# A nanobody on the strands of a Scytonemataceae lipoprotein

The surface this nanobody covers is mostly β-strand, with exposed leucine and isoleucine side chains lying among polar and charged ones. It belongs to a lipoprotein from Scytonemataceae, and the sequence shown may be just one domain. All structures and binding outcomes here are computational predictions, not experimental measurements.

Target: MVSVKKSLCLNYAIALLYLLTSCSVPYQTVRIKDVRKLENINISKASSQGNIHSISIRGTGKLDGTANIGLIVDGKLYKSEKAHNSINFKWDNDWYSNTAVIRYSPIDVKSGELTIDYRFHN

Starting nanobody: QVQLQESGGGLVQAGGSLRLSCTTSGLTNNGWEISWFRQAPGEEREFVGAILRSNGNTDYADSVKGRFTISRDNAKNTFYLQMNSLKTEDTAVYYCAAVDLLPPVRYDDYDYWGQGTQVTVSS

A model of the two together, with the target as the first chain:
Amino acid sequence: MVSVKKSLCLNYAIALLYLLTSCSVPYQTVRIKDVRKLENINISKASSQGNIHSISIRGTGKLDGTANIGLIVDGKLYKSEKAHNSINFKWDNDWYSNTAVIRYSPIDVKSGELTIDYRFHN
Amino acid sequence: QVQLQESGGGLVQAGGSLRLSCTTSGLTNNGWEISWFRQAPGEEREFVGAILRSNGNTDYADSVKGRFTISRDNAKNTFYLQMNSLKTEDTAVYYCAAVDLLPPVRYDDYDYWGQGTQVTVSS
Repeated sequence: MVSVKKSLCLNYAIALLYLLTSCSVPYQTVRIKDVRKLENINISKASSQGNIHSISIRGTGKLDGTANIGLIVDGKLYKSEKAHNSINFKWDNDWYSNTAVIRYSPIDVKSGELTIDYRFHN
Repeated sequence: QVQLQESGGGLVQAGGSLRLSCTTSGLTNNGWEISWFRQAPGEEREFVGAILRSNGNTDYADSVKGRFTISRDNAKNTFYLQMNSLKTEDTAVYYCAAVDLLPPVRYDDYDYWGQGTQVTVSS
């Protein structure tokens, strides 16, 4: 299989080699710095991407307690998940902006880890 | 059943200070977020800042950081916006809003809003 598939996508129309490669940007990872503190996470498309039409956001982790993970539009919660104990959520949304804000809001969290993976799609 | 009422607005000179209050009722758990927004004539509503009821954590818009402080008095179910070093561009109707963070939030009917209080900053 082709380990340099992203480069090949730009240079060749190769029928014999499955384009296991993608010209899209891979998922980016952000770790919540301190799960006991409110944190706004500003994420953006890669500079190489053109017009954005959707976004994928994945949350994984474990918390001793309860938090809210929200997607913010115009300063308001647009979409959220209750993050309690084992966290594994997926959002796939129409999205036309080059940026997004994810707000982590710990309501009663003693400890834990939480990772956000995101990908803008053009 | 959640009710919010802003008070404390008025006319103040640039460089001055003003404290707004948001008196709440019907907050049924400790997972509420209280937010302040403002809207000047002809402009879209702008986020000012927020506070978590549970732990007092705050967040602020860049335009007000260092000048505005949000605090709470849980015994009185009241939330405050202390506005210092006011500028003419801070002139707006100020709203408090509440959202319950414990159930999943949808983009419908879970946000509660006060009626607003006018703040006017004269030069």

Residues are numbered sequentially along each chain, without an antibody numbering scheme. Edits always refer to the nanobody. Each design is made from, and compared with, the best so far, called the working design.

## The CDR loops across the strands

The first design combines L52V, L101M and Y107R. In CDR2, Leu52 rests on the target's Leu38, Ser105 and Pro106. In CDR3, Leu101 packs against target Asn68 and hydrogen-bonds to it through its backbone, while Tyr107 lies on target Tyr78. The design ranks far worse. It has no reliable modelled position, so its new contacts are unknown, but a shorter side chain at 52 and a lost aromatic ring at 107 could both cost packing.

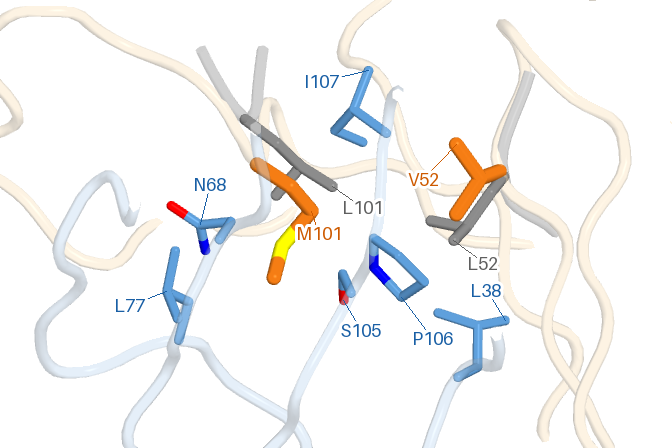
L101M and L52V near target Leu38, Asn68 and Pro106, with old side chains in gray, new ones in orange and target residues in blue. In every panel, a dashed line is a polar contact in that particular model; a bond that most other predictions lack is treated as absent in the text.

Next come E33L, P103K and V105L. Glu33 in CDR1 forms a salt bridge with target Arg103. In CDR3, Pro103 grazes target Ser80, and Val105 packs on target Leu77 while its backbone bonds to Ser80. This combination is predicted to bind more tightly and becomes the working design. Leu33 now leans on target Arg103, Leu105 keeps the Leu77 contact without the Ser80 bond, and the nanobody's Lys103 finds no lasting partner. Nonpolar packing may more than repay the salt bridge, though no edit can be credited separately.

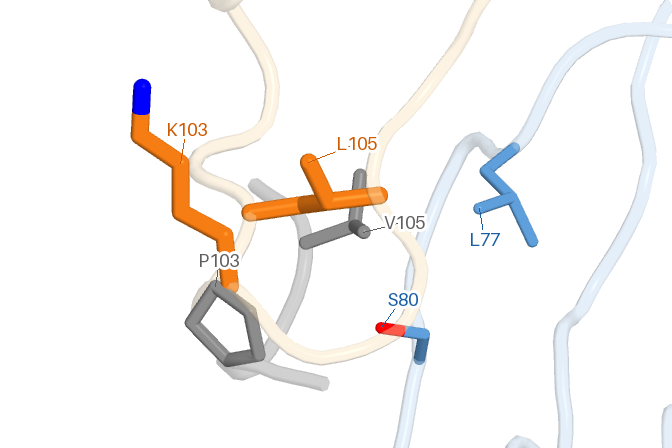
V105L and P103K beside target Leu77 and Ser80.

## Around the target's Leu38 and Arg103

L33M, L52F and L105F replace the leucines that touch target Arg103, the Leu38 patch and Leu77, respectively. Predicted binding is much weaker, and the complex is too uncertain to interpret. The phenylalanines may be too bulky for spaces that fit leucine.

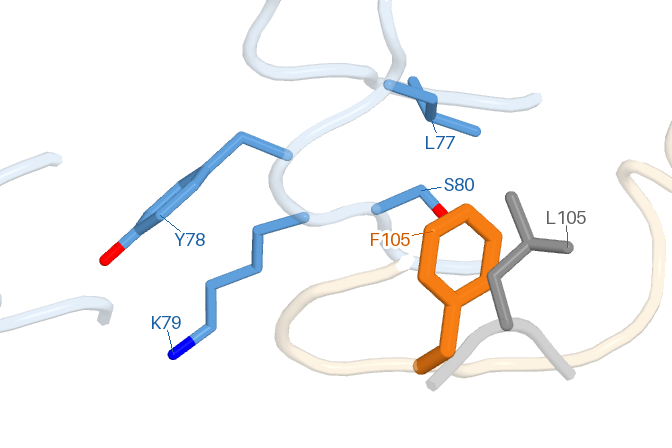
L105F with the target strand from Leu77 to Ser80.

With L33D, L52T and T58W, the same leucines at 33 and 52 change along with Thr58, which only brushes target Leu38. The result ranks far worse, with no dependable placement. Aspartate could in principle pair with target Arg103, but any such benefit may be outweighed by less nonpolar surface at 52 or a large ring at 58.

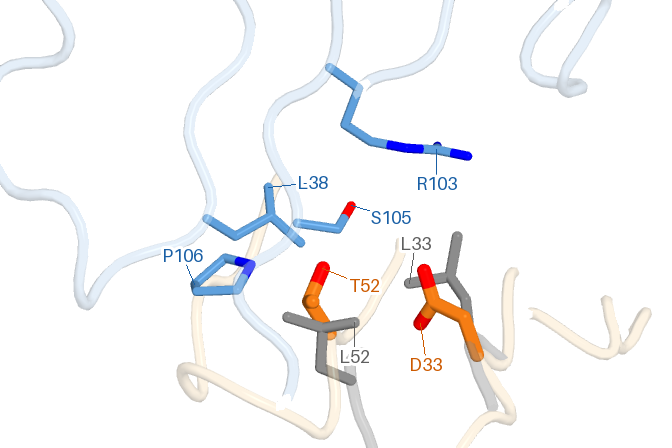
L52T and L33D, overlaid on the working design's pose, near target Leu38, Arg103 and Pro106.

L52T, S54A and N57A all fall in CDR2. Beside Leu52 and its patch, Ser54 packs on target Ile107 and bonds to its backbone, and Asn57 bonds to the backbone of target Leu38. The design is predicted to bind far more weakly. No trustworthy pose emerges, plausibly in part because alanine side chains cannot make those hydrogen bonds.

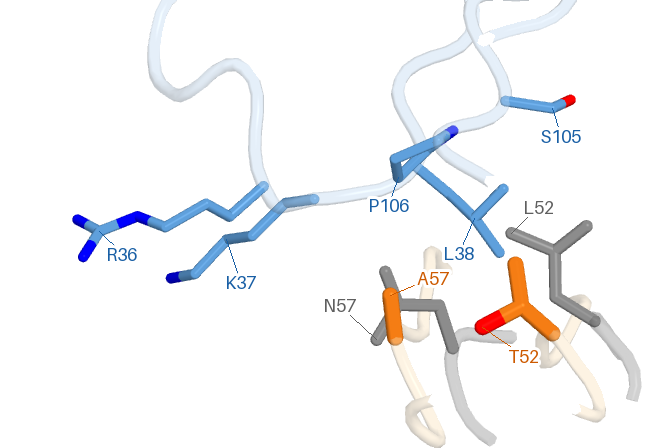
N57A and L52T near target Arg36, Lys37, Leu38 and Pro106.

L33Y, N57R and L102M alter the contacts of Leu33 with target Arg103, Asn57 with target Leu38, and Leu102 with target Ile107. The ranking drops sharply, and the nanobody's position is unresolved. One suspect is the arginine, which adds positive charge near the target's Arg36 and Lys37.

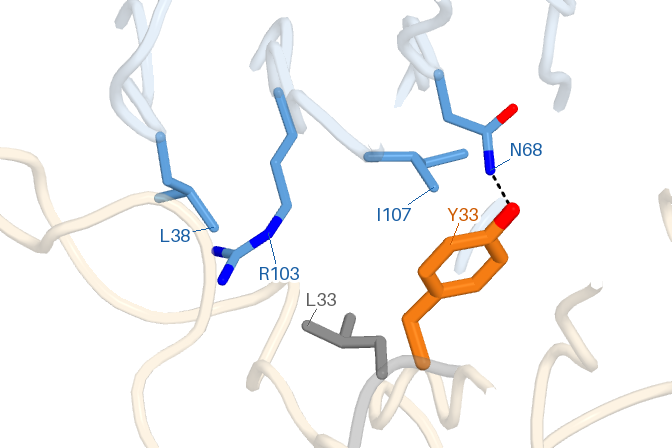
L33Y among target Leu38, Asn68, Arg103 and Ile107.

## The nonpolar contacts and their polar neighbors

L105M changes only the leucine that sits on target Leu77. Predicted binding is essentially unchanged, and the working design keeps leucine. Methionine touches both Leu77 and Tyr78 on the target, which suggests that the site accepts a flexible nonpolar chain but gains little from its reach.

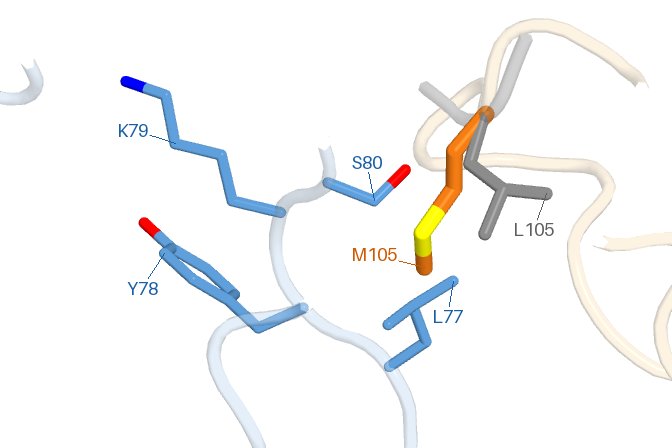
L105M alongside target Leu77, Tyr78, Lys79 and Ser80.

N30D, L52F and D59N come together. Asn30 in CDR1 hardly reaches target Ile107, Leu52 covers the Leu38 patch, and Asp59 in CDR2 packs on Leu38 and hydrogen-bonds to target Asn40. This design ranks far worse and cannot be placed with confidence. Crowding at 52 is possible, as is a penalty for removing negative charge near target Arg103.

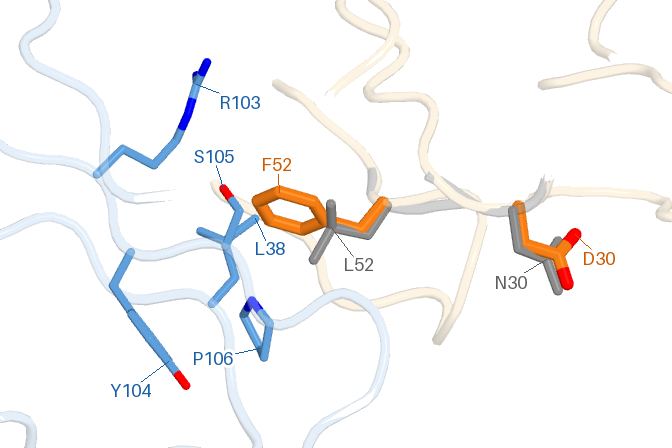
L52F and N30D, overlaid on the working design's pose, near target Leu38, Arg103 and Pro106.

In CDR3, L101T, L102V and Y107M replace Leu101, now touching target Asn68 and Leu77, Leu102 on target Ile107, and Tyr107 on target Tyr78. Much weaker binding is predicted, without a settled pose. Each replacement is smaller, so the loop may no longer fill its space against the strands.

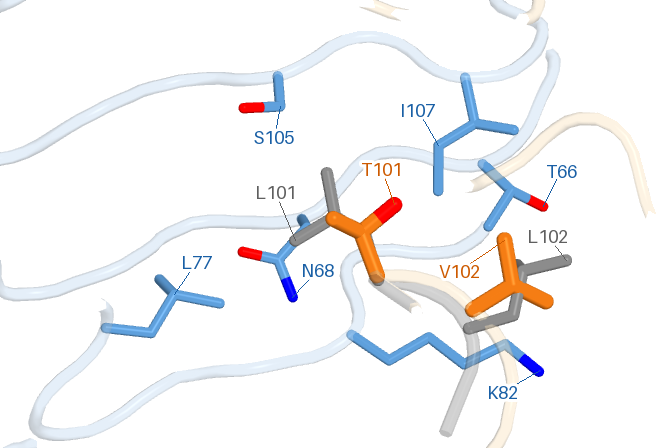
L101T and L102V, overlaid on the working design's pose, near target Asn68, Leu77 and Ile107.

L52V, S54P and N57H return to CDR2, where Leu52 supplies packing and Ser54 and Asn57 bond to the target backbone at Ile107 and Leu38. The design ranks far below the working design, and its contacts cannot be read. Proline removes the serine hydroxyl and restricts the backbone, so it may distort this turn.

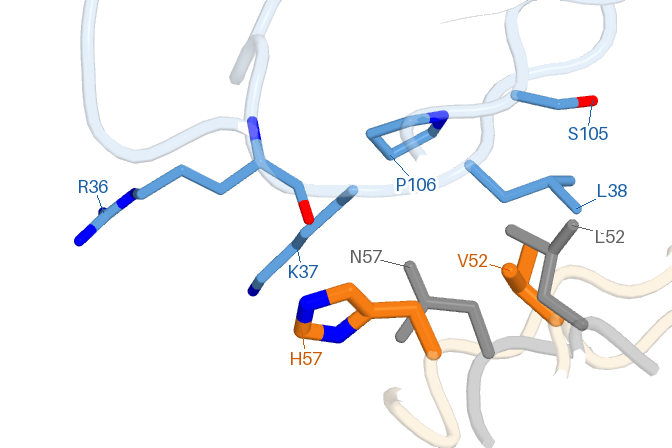
N57H and L52V beside target Arg36, Lys37, Leu38 and Pro106.

L33F, T58N and L101S affect Leu33 on target Arg103, Thr58 at the edge of target Leu38, and Leu101 on target Asn68 and Leu77. The nanobody is predicted to bind far more weakly, in no well-defined position. Serine could keep the backbone bond to Asn68, but probably not leucine's packing.

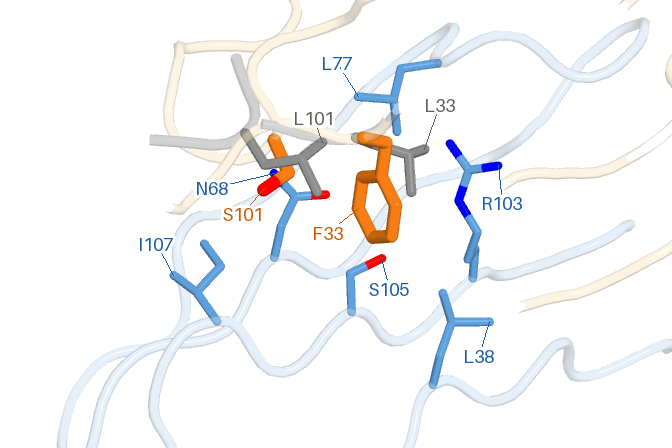
L101S and L33F, overlaid on the working design's pose, near target Asn68, Leu77 and Arg103.

N55D, N57T and L101Y change that same Leu101 and the asparagines that bond to the target backbone at Pro106 and Leu38. The ranking is far worse, and the pose is again uncertain. Unlike asparagine, charged aspartate cannot donate a hydrogen bond to a carbonyl, and tyrosine may fit poorly at 101.

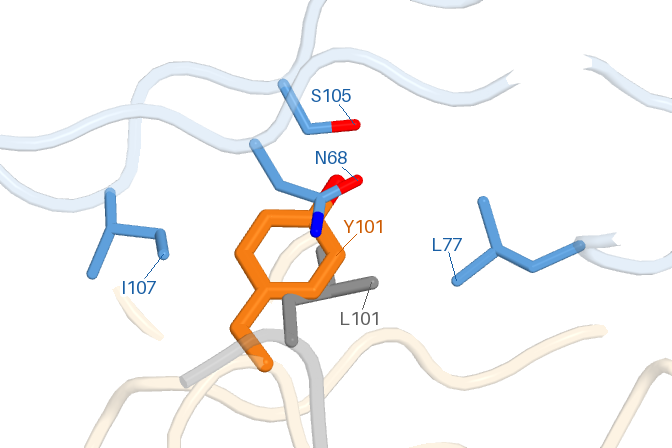
L101Y, overlaid on the working design's pose, near target Asn68, Leu77, Ser105 and Ile107.

L33R, on its own, replaces the leucine against target Arg103. Predicted binding falls steeply and no convincing complex forms. Here the loss belongs to a single edit. Since both glutamate and leucine are accommodated, the likely problem is a long, positive side chain facing another arginine.

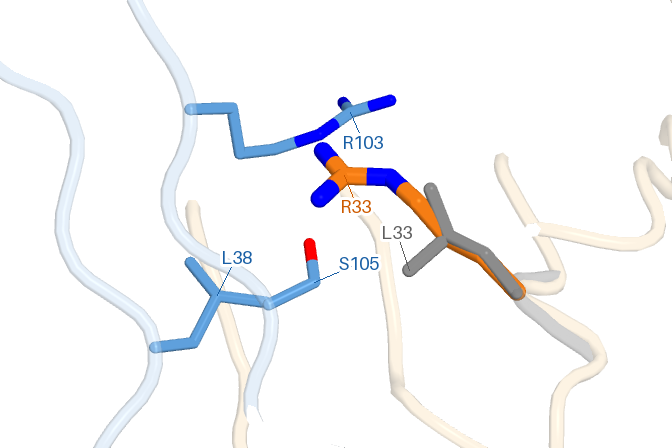
L33R, overlaid on the working design's pose, facing target Leu38, Arg103 and Ser105.

N30L, L52P and Y107W replace Asn30 at the fringe of target Ile107, Leu52 on the Leu38 patch, and Tyr107 on target Tyr78. The design ranks far worse and leaves no reliable contacts to inspect. Proline may upset the shape of CDR2, although the other edits could contribute.

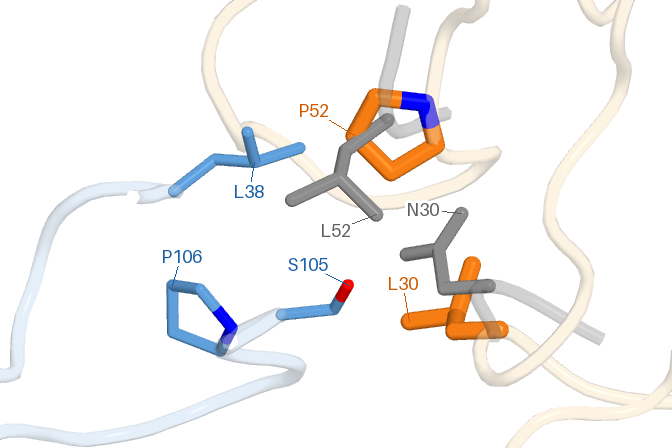
L52P and N30L with target Leu38, Ser105 and Pro106.

## The lysine-rich edges

P104D, Y110D and D111A are all in CDR3. Pro104 and Tyr110 have no persistent target contact, and Asp111 lies against target Lys76. The design ranks better and takes over as the working design. None of the new residues touches the target steadily. Elsewhere, Leu101 gains target Ile107, while Val99 loses target Leu77 and framework Trp113 loses Lys76. These contacts do not explain the gain; a change in loop shape or a more negative charge near the target's lysines might.

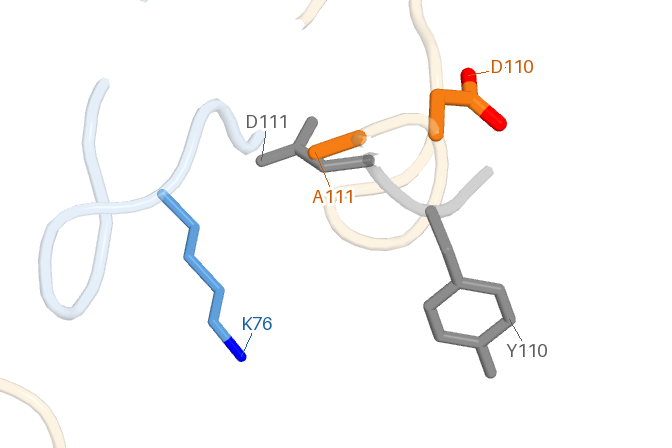
D111A and Y110D near target Lys76.

N57Q adds a methylene group to the asparagine that bonds to the backbone of target Leu38. Tighter binding is predicted, and the edit is carried forward. Gln57 bonds to the target backbone at both Arg36 and Leu38 and packs on Lys37 and Leu38, so the extra length probably lets the same amide reach more of the target. Meanwhile framework Phe47 meets target Gly75, Asp59 forms a salt bridge with target Arg103, and Val99 regains Leu77, though Leu33 leaves Arg103.

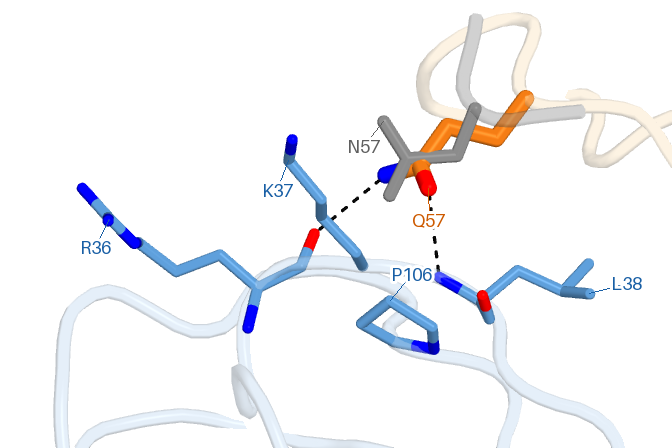
N57Q with target Arg36, Lys37, Leu38 and Pro106.

R106L replaces a CDR3 arginine that forms a salt bridge with target Glu81, bonds to the Ser80 backbone, and packs on Lys79 despite their like charges. The design ranks about the same, so Arg106 stays. Leucine keeps only the Lys79 packing, and the nanobody's Asp108 picks up target Lys76. Relief from repulsion may roughly offset the lost polar bonds.

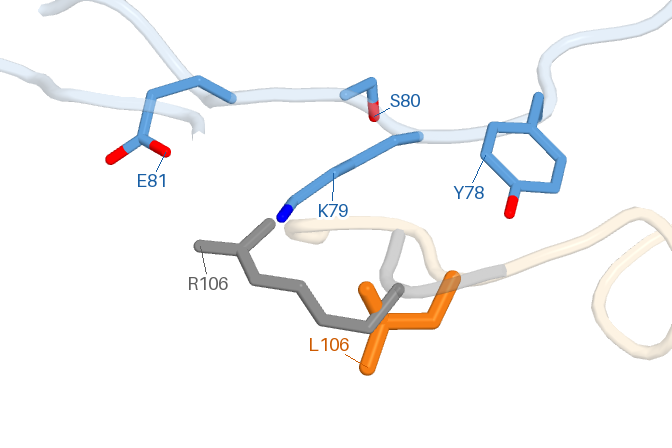
R106L beside target Tyr78, Lys79, Ser80 and Glu81.

## The whole interface

The best design overall carries E33L, N57Q, P103K, P104D, V105L, Y110D and D111A. It ranks far better than the start, and its modelled interface is confident.

Final nanobody: QVQLQESGGGLVQAGGSLRLSCTTSGLTNNGWLISWFRQAPGEEREFVGAILRSNGQTDYADSVKGRFTISRDNAKNTFYLQMNSLKTEDTAVYYCAAVDLLKDLRYDDDAYWGQGTQVTVSS

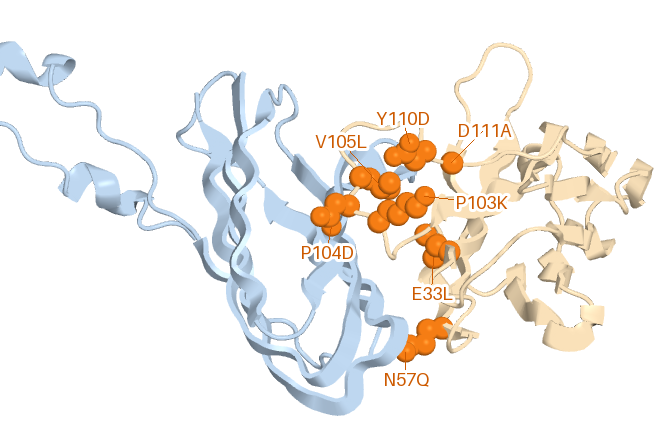
The final complex, with the target in pale blue, the nanobody in pale orange and side chains that differ from the start as orange spheres.

The predictions favor a CDR2 that combines snug packing with hydrogen bonds to the target's backbone. Leu52 covers target Leu38, Ser105 and Pro106, and Ser54 and Asn55 bond to target Ile107 and Pro106. Asp59 pairs with target Asn40 and Arg103. Glutamine at 57, reaching target Arg36 through Leu38, is the one improvement traced to a single edit.

In CDR3, they favor leucines at 101 and 102 against target Ile107, leucine or methionine at 105 on target Leu77, and Tyr107 on target Tyr78. The loop's backbone also bonds to the target's at Tyr78 and Ser80, while position 106 accepts arginine or leucine. Framework Phe37, Phe47 and Trp113 cover the target's Gly75 and Lys76.

The clearest thing to avoid is arginine at 33, opposite target Arg103. Replacing Leu52 or Leu101 also looks risky: every design that does so ranks far worse, whether the substitute is smaller or larger, although each carries other edits too.